# Editing a nanobody against a Desulfobacteraceae nucleotidyltransferase

The target was a nucleotidyltransferase from unclassified Desulfobacteraceae.

Target sequence: MKRFLQKNREKILQLAYKHGASDVRVFDNPNPDHQNQIGFLVNLDQGRTLLDQGGLLMDLQELLNCEVYVFTEKGLKDDYRKRILKQAVVL

Starting nanobody, numbered sequentially along the chain: QVQLVESGGALVQPGGSLRLSCAASGFTDPPVLSRWYRQAPGKEREWVAGMLAVGGRTSYEDSVKGRFTISRDDARNTVYLQMNSLKPEDTAVYYCNVWDGDNYWGQGTQVTVSS

Folding the sequences together gives this model.
Amino acid sequence: MKRFLQKNREKILQLAYKHGASDVRVFDNPNPDHQNQIGFLVNLDQGRTLLDQGGLLMDLQELLNCEVYVFTEKGLKDDYRKRILKQAVVL
Amino acid sequence: QVQLVESGGALVQPGGSLRLSCAASGFTDPPVLSRWYRQAPGKEREWVAGMLAVGGRTSYEDSVKGRFTISRDDARNTVYLQMNSLKPEDTAVYYCNVWDGDNYWGQGTQVTVSS
């Protein structure tokens, strides 16, 4: 599963940079009811908005051809925040 | 309360066309990202198409490129999926998804492509 993320690491980081995102971390199964998902946790530069986050999400979904989620720490809801922060690994 | 309601699913012959609709309510502004997914029996849900609200950029899964078109009508707060040249492998329940920082899902509409 994570091998194709490493194969695409540079492309993923380039897409993140394009949208003003940094500190890219990855985690599995953001929704435990569904399989084959990839979550990304990123930091958005000052002045970036949900439009940048959505653009990054769409670029990553197109690149990876699977269900993708993109979160910021501020956007993590309390009910899964600790789990995601513990699981997330620097790309 | 946000609600998404899909419609337009039907039984259609191979080579036929369908237009699916996803009516959104409870939003004050159009969502940032609108998407269609599909799930065939016994398979994982898969992404089909997506559209950004600003700029109108669209993206498609490879097997549907050139056959399917996502679009939206902002006045009606409705997202469409125009499906042409349908094949039996397109048979699935189609789900609308919108994203505004949170994900919202519809109930699905059944598309069956069969002789």

All structures and outcomes below were computed predictions, and none was confirmed by experiment.

## Thr58Gln, Asp100Ser and Gly101Leu

In the starting nanobody, which served as the first template, Thr58 of CDR2 grazed target Met58, while Asp100 and Gly101 of CDR3 brushed target Leu50. Replacing all three made the modelled interaction much weaker, and the variant could not be placed reliably on the target. Such faint contacts did not explain the loss, although exchanging a flexible glycine for leucine may have altered the shape of CDR3.

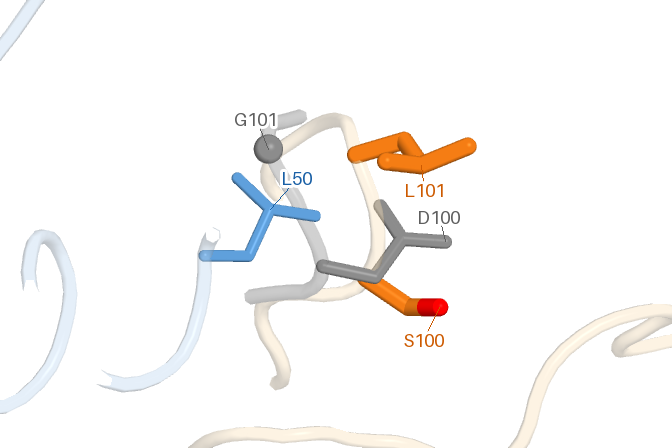
Gly101Leu and Asp100Ser near target Leu50, overlaid on the template's pose, with old side chains in gray, new ones in orange and target residues in blue. Each close-up shows one of several predicted models, with close polar atoms joined by dashes; the description keeps to bonds found in a majority of the models.

## Leu33Phe, Ser59Gly and Asn103Ile

Leu33 in CDR1 rested against target Leu57 and Met58. Ser59 in CDR2 contacted target Met58 and hydrogen-bonded to Glu62, and Asn103 in CDR3 just reached target Tyr69. Predicted affinity fell with these edits.

Phe33 kept the leucine's partners and Ile103 settled against target Tyr69, but Gly59 gave up the hydrogen bond and most of the serine's packing. That loss may have outweighed the gains, though the edits were not separated.

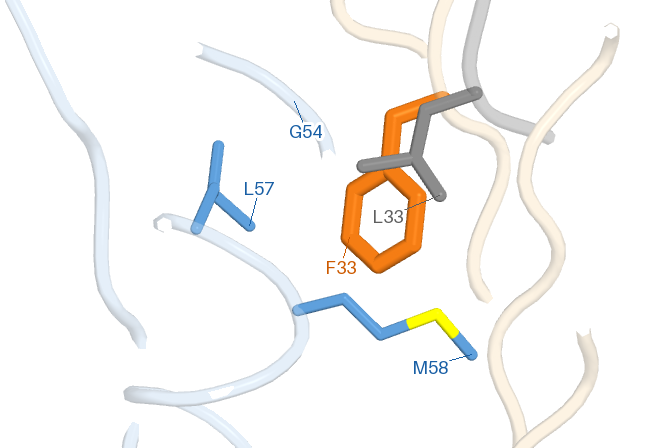
Leu33Phe beside target Gly54, Leu57 and Met58.

## Val32Tyr, Asp100Val and Asp102Glu

Val32 in CDR1 lay against target Leu50 and Leu51. In CDR3, Asp100 skimmed target Leu50 and Asp102 formed a salt bridge with target Lys77. The combination was predicted to destabilize the complex severely, leaving no dependable binding geometry. Glutamate preserved the charge at 102, so suspicion fell more naturally on the bulky tyrosine or on valine's effect on the loop.

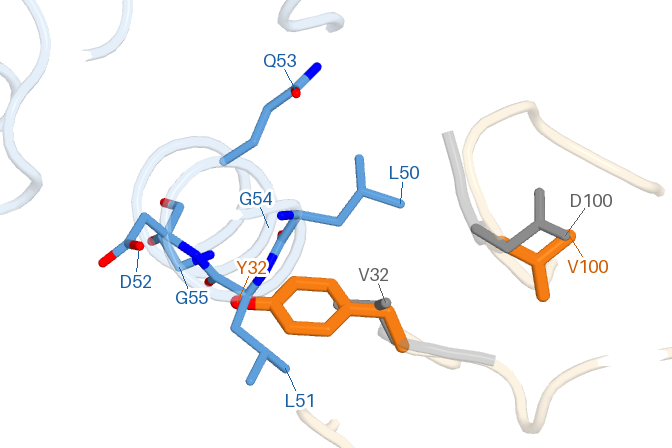
Val32Tyr and Asp100Val overlaid on the template's pose, by the target stretch from Leu50 to Gly55.

## Leu52Trp

Leu52 in CDR2 covered Gly54, Gly55 and Met58 on a target helix. Tryptophan here was predicted to be highly damaging, and the nanobody's position became uncertain. Glycines have no side chains, so they let a partner approach the helix backbone closely. Leucine probably filled that shallow space well, whereas the large, rigid indole could not fit without displacing the binder.

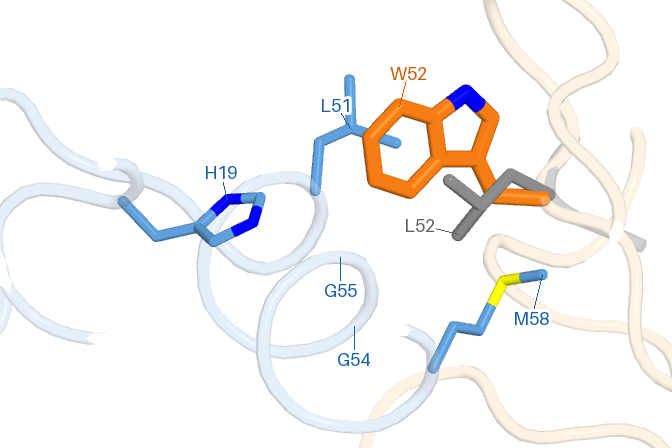
Leu52Trp with target His19, Leu51, Gly54, Gly55 and Met58.

## Arg35Tyr, Leu52Gln and Trp99Gln

Arg35 in CDR1 hydrogen-bonded to target Gln61, and Leu52 sat over the target's glycine pair and Met58. Trp99 in CDR3 spread across target Leu50, Gln53, Gly54 and Leu57. Predicted affinity fell sharply, and no convincing complex emerged. Turning two hydrophobic side chains into polar amides likely removed much of the nonpolar burial, though the edit at 35 could also have contributed.

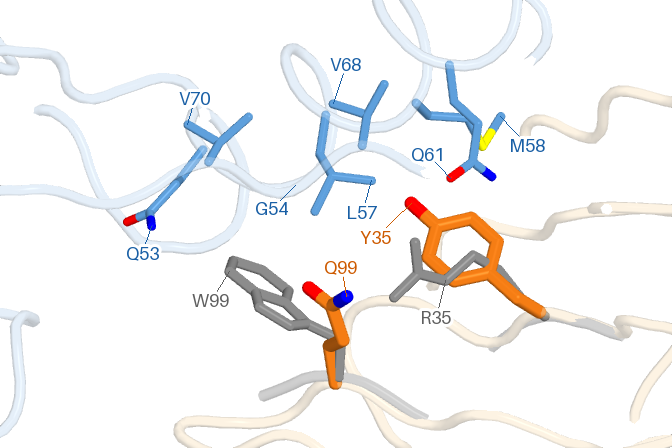
Trp99Gln and Arg35Tyr overlaid on the template's pose, near target Gln53, Gly54, Leu57 and Gln61.

## Val54Glu and Arg57Lys

Both edits lay in CDR2. Val54 touched target Leu51, while Arg57 leaned on target Met58, formed salt bridges with Asp59 and Glu62, and sat near the like charge of Lys18. The modelled interaction got stronger, and this variant became the template.

Glu54 made no persistent target contact. Lys57 kept the arginine's neighbours except for the bridge to target Glu62. A gain accompanied by lost contacts had no obvious structural explanation, and neither edit could be credited alone.

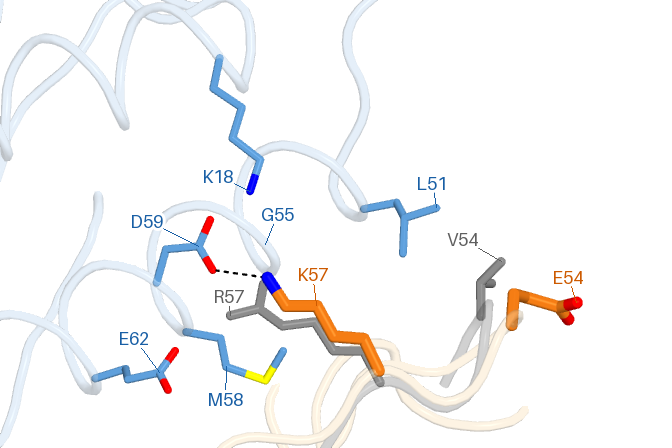
Arg57Lys and Val54Glu with target Lys18, Leu51, Met58, Asp59 and Glu62.

## Val32His, Lys57Glu and Gly101Val

The template's Val32 contacted target Leu50 and Leu51, its Lys57 paired with target Asp59, and its Gly101 lightly touched target Leu50. Together the edits were predicted to be very damaging, with no trustworthy placement of the binder. Each offered a plausible cause: histidine brought polarity to a leucine patch, glutamate put a negative charge beside an aspartate, and valine restricted the CDR3 backbone.

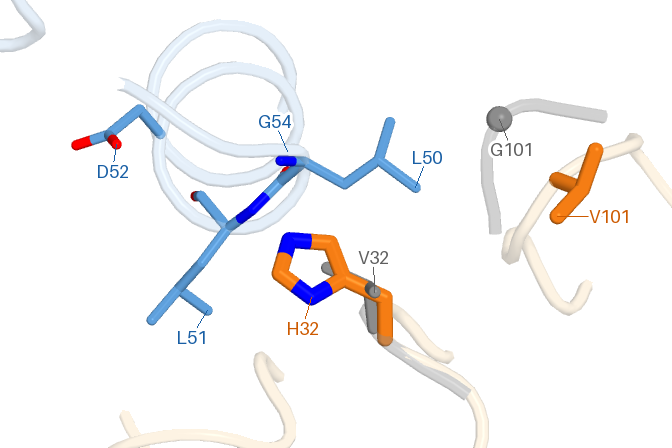
Val32His and Gly101Val overlaid on the template's pose, beside target Leu50, Leu51, Asp52 and Gly54.

## Asn103Met

Asn103 in CDR3 made only glancing contact with target Tyr69. With methionine as the sole edit, predicted affinity fell. Met103 did lie against the tyrosine ring, but binder Trp99 lost its packing with target Leu57, and framework Glu44 lost a hydrogen bond to the backbone of target Gln35. The local gain seemed to come at the expense of fit elsewhere.

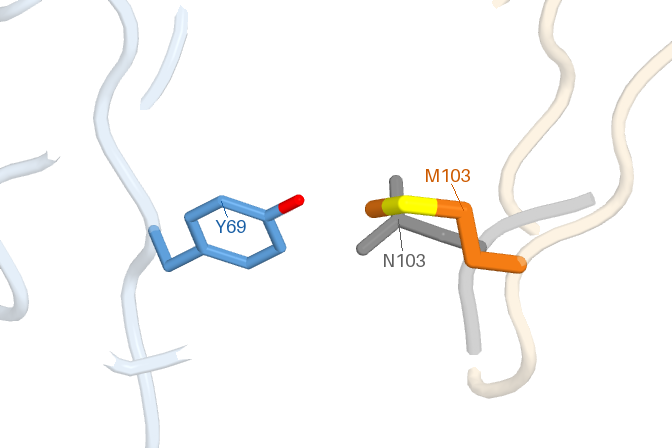
Asn103Met next to target Tyr69.

## Met51Phe, Ser59Lys and Trp99Gln

In CDR2, Met51 grazed target Met58 and Ser59 rested on it. Binder Trp99 covered target Leu50, Gln53, Gly54 and Leu57. A far weaker modelled interaction resulted, without a well-defined arrangement of the two proteins. Trp99Gln had also appeared in an earlier variant that fared this badly, which pointed to loss of the indole without isolating it.

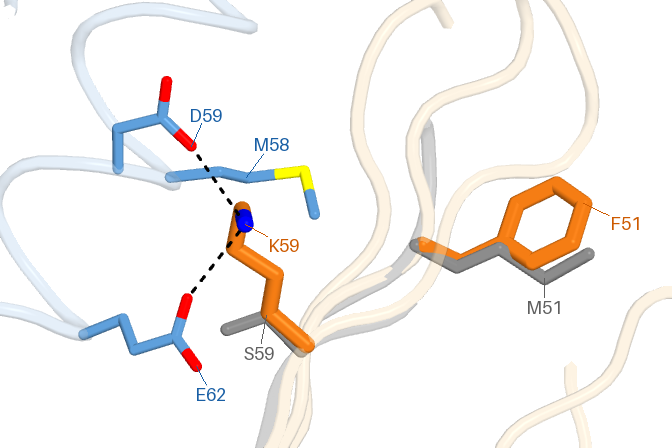
Ser59Lys and Met51Phe with target Met58, Asp59 and Glu62.

## Met51Val, Ser59Arg and Asn103Met

Binder Met51 and Ser59 both met target Met58, the former only faintly, and binder Asn103 brushed target Tyr69. These edits were predicted to stabilize the complex, and all three passed into the template.

Arg59 lay along target Met58 and Glu62 and formed salt bridges with Asp59 and Glu62, despite the nearby Lys18. Val51 and Met103 remained marginal contacts. In the framework, Tyr37 and Trp47 gained hydrogen bonds to target Glu67 and Gln61 respectively, while Arg45 lost its bridge to Glu67. Arginine's reach and broad charged group offered a likely reason for the gain, but no variant tested it alone.

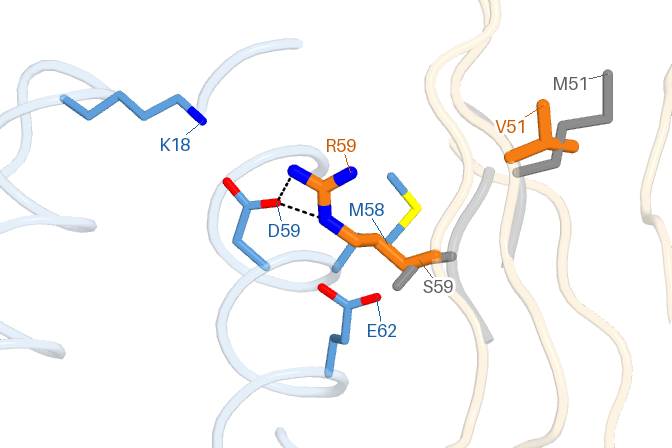
Ser59Arg and Met51Val with target Lys18, Met58, Asp59 and Glu62.

## Arg35Lys

Arg35 in CDR1 donated a hydrogen bond to target Gln61. Lysine made the modelled interaction weaker. It kept that bond, but the recently gained hydrogen bonds of binder Tyr37 and Trp47 disappeared, as did a contact between binder Leu52 and target Leu51. Although the framework Arg45 salt bridge returned, this conservative edit apparently unsettled its neighbours.

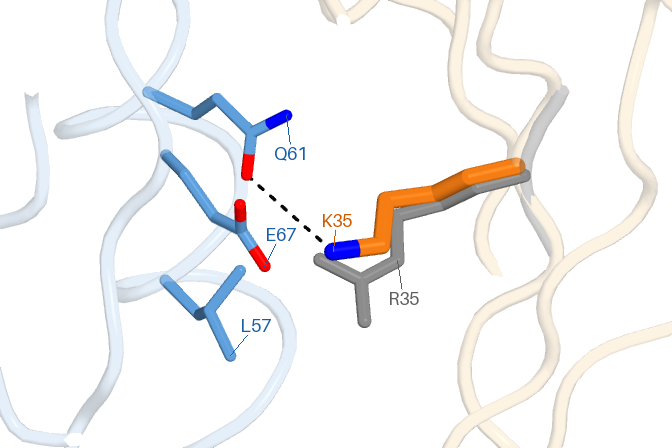
Arg35Lys among target Leu57, Gln61 and Glu67.

## Trp99Arg and Asp102Asn

Within CDR3, Trp99 lay across the target patch around Gly54 and Leu57, and Asp102 paired with target Lys77. Predicted affinity dropped steeply, and the binder had no reliable position. Arginine is large but charged, and was probably a poor substitute for an aromatic ring on this mostly nonpolar surface. Asparagine also removed the charge needed for the salt bridge.

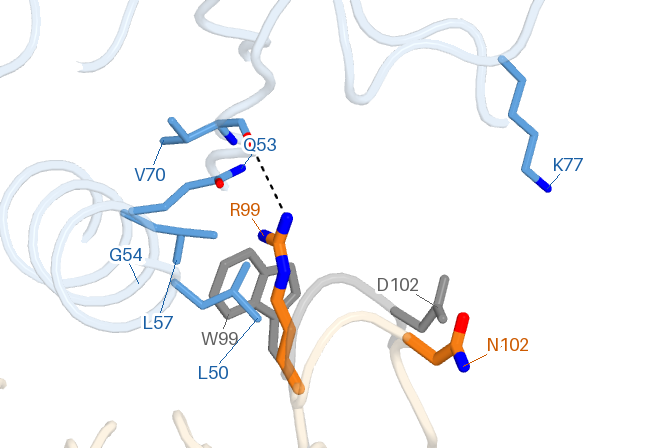
Trp99Arg and Asp102Asn with target Leu50, Gln53, Gly54, Leu57 and Lys77.

## Leu33Phe, Leu52Tyr and Arg59Ile

Binder Leu33 touched target Leu57 and Met58, and binder Leu52 spanned target Leu51, Gly54, Gly55 and Met58. Arg59 bridged to target Asp59 and Glu62. The set was predicted to destabilize the complex.

Phe33 added a contact with target Gly54, but Tyr52 and Ile59 each held only Met58. Losing the salt bridges and the close fit over the glycines plausibly accounted for the decline, along with lost hydrogen bonds from framework Tyr37 and Trp47.

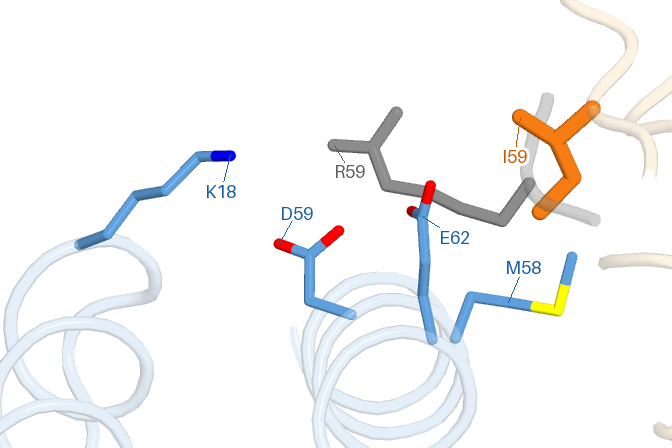
Arg59Ile facing target Lys18, Met58, Asp59 and Glu62.

## Leu33Asn

Leu33 in CDR1 nestled against target Leu57 and Met58. On its own, asparagine was predicted to be severely damaging, and no credible docking remained. The two side chains are broadly similar in size, so polarity was the likely problem. Burying an amide against hydrophobic residues costs it hydrogen bonds to water and supplies no replacements.

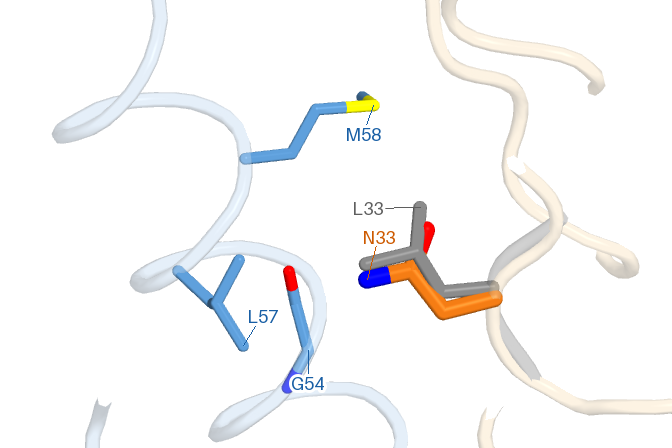
Leu33Asn overlaid on the template's pose, by target Gly54, Leu57 and Met58.

## Arg35Val

The template still carried Arg35 and its hydrogen bond to target Gln61. Predicted affinity rose with valine, and the edit was carried forward.

Val35 scarcely reached Gln61. Framework Tyr37, however, traded its hydrogen bond to target Glu67 for one to the backbone of Cys66, and framework Glu44 gained a bond to target Asn36. A few contacts were lost, including a salt bridge from binder Lys65 to target Glu62. A compact, neutral residue may have let the framework settle in a way that neither arginine nor lysine allowed.

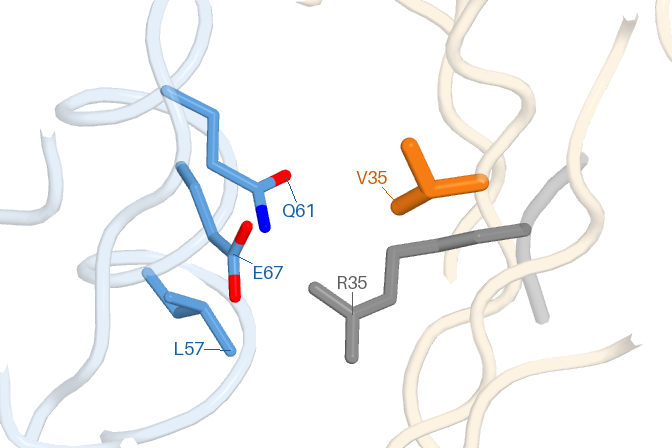
Arg35Val among target Leu57, Gln61 and Glu67.

## Val35His, Trp99Ala and Met103Asp

Binder Val35 lay at the edge of target Gln61. In CDR3, Trp99 covered its usual patch, and Met103 now rested on target Leu57 and Tyr69. The modelled interaction became much weaker, and its geometry was left unresolved. Alanine removed the indole while aspartate put a charge beside the same nonpolar surface, which probably undermined the packing of CDR3. Histidine's share was unknown.

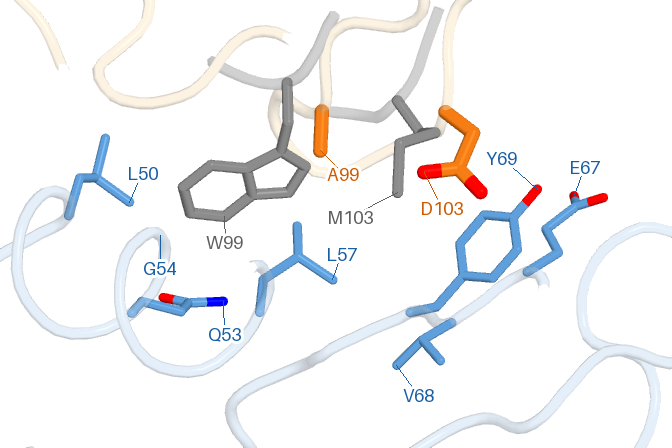
Trp99Ala and Met103Asp overlaid on the template's pose, near target Leu50, Gln53, Gly54, Leu57 and Tyr69.

## Leu33Pro

Binder Leu33 still bore on target Leu57 and Met58. Proline was predicted to destabilize the complex greatly. It touched target Gly54 and Met58 but no longer Leu57, and framework Trp47 and Trp105 lost their hydrogen bonds to target Gln61 and Tyr69. Being nonpolar was evidently not enough, perhaps because proline's ring has little reach and constrains the backbone.

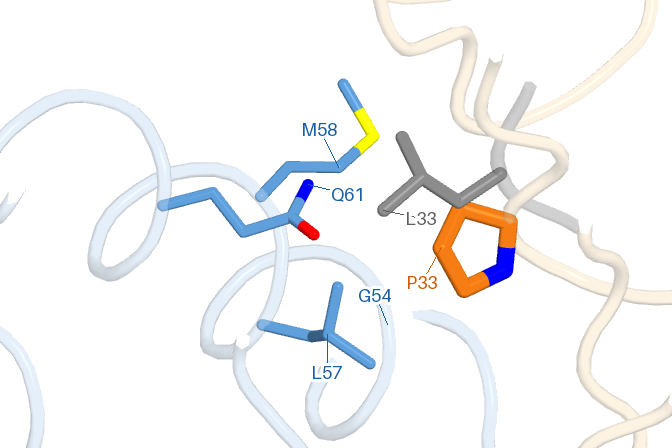
Leu33Pro with target Gly54, Leu57, Met58 and Gln61.

## Leu33Ile and Gly50Asn

Alongside the contacts of binder Leu33 with target Leu57 and Met58, Gly50 in CDR2 only skimmed Met58. A large fall in predicted affinity followed the double edit.

Ile33 retained both partners and added target Gly54, while Asn50 pressed on Met58 and hydrogen-bonded to target Gln61. Yet framework Tyr37 and Trp47 lost their bonds to target Cys66 and Asn65. Added bulk at 50 or different branching at 33 may have shifted the framework away from that target loop.

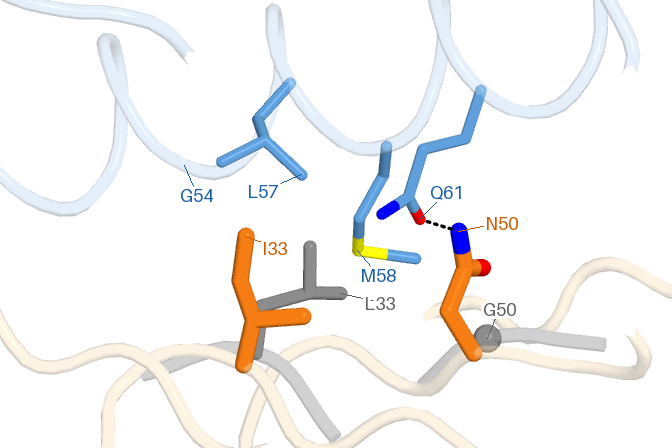
Leu33Ile and Gly50Asn with target Gly54, Leu57, Met58 and Gln61.

## Asp102Tyr

Asp102 in CDR3 held a salt bridge to target Lys77. Tyrosine was predicted to be tolerated, with essentially no change, and the template kept its aspartate. Tyr102 lay against the lysine, while framework Glu44 lost its hydrogen bond to target Asn36. Either aromatic packing made up for the ion pair, or that pair had contributed little.

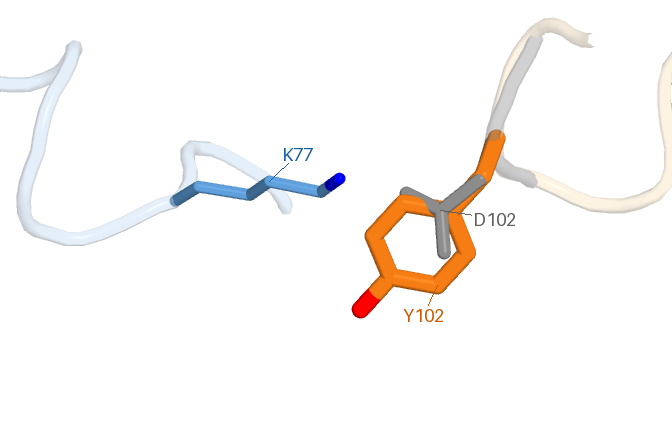
Asp102Tyr beside target Lys77.

## The final design

The best design was the template established by Arg35Val, which also carried Met51Val, Val54Glu, Arg57Lys, Ser59Arg and Asn103Met. Its modelled interaction was far stronger than that of the starting nanobody, and its interface was predicted with confidence.

Final sequence: QVQLVESGGALVQPGGSLRLSCAASGFTDPPVLSVWYRQAPGKEREWVAGVLAEGGKTRYEDSVKGRFTISRDDARNTVYLQMNSLKPEDTAVYYCNVWDGDMYWGQGTQVTVSS

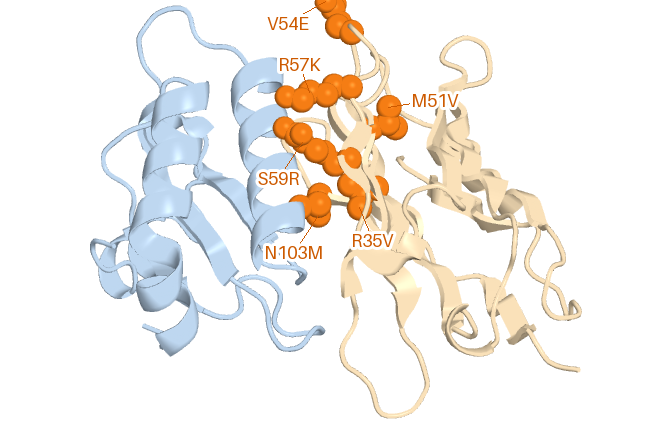
The whole final complex, with the target in pale blue, the binder in pale orange and side chains that differ from the start as orange spheres.

## What this target wants from a binder

The predictions favored a closely fitted hydrophobic core over the target's helical surface from Leu50 to Met58, supplied by binder Val32, Leu33, Leu52 and Trp99. Single edits supported leucine at both 33 and 52. The case for Val32 and Trp99 came from combined edits, all of which sharply lowered predicted affinity.

Beside that core, the favored design placed Arg59 against target Asp59 and Glu62, Lys57 against target Met58, and a small, neutral valine at 35. Framework Tyr37, Glu44, Trp47 and Trp105 added packing and hydrogen bonds, reaching target Asn36, Gln61, Asn65, Cys66 and Tyr69. Binder position 102 accepted either aspartate or tyrosine. Met103 packed well in the final design but had been unfavorable when introduced alone.

The predictions argued against asparagine or proline at binder position 33, tryptophan at 52 and lysine at 35. Less directly, they discouraged removing the indole at 99 or replacing Gly50 or Gly101. Overall, they favored preserving the core and judging each edit by the whole interface, since a new local contact often came with losses elsewhere.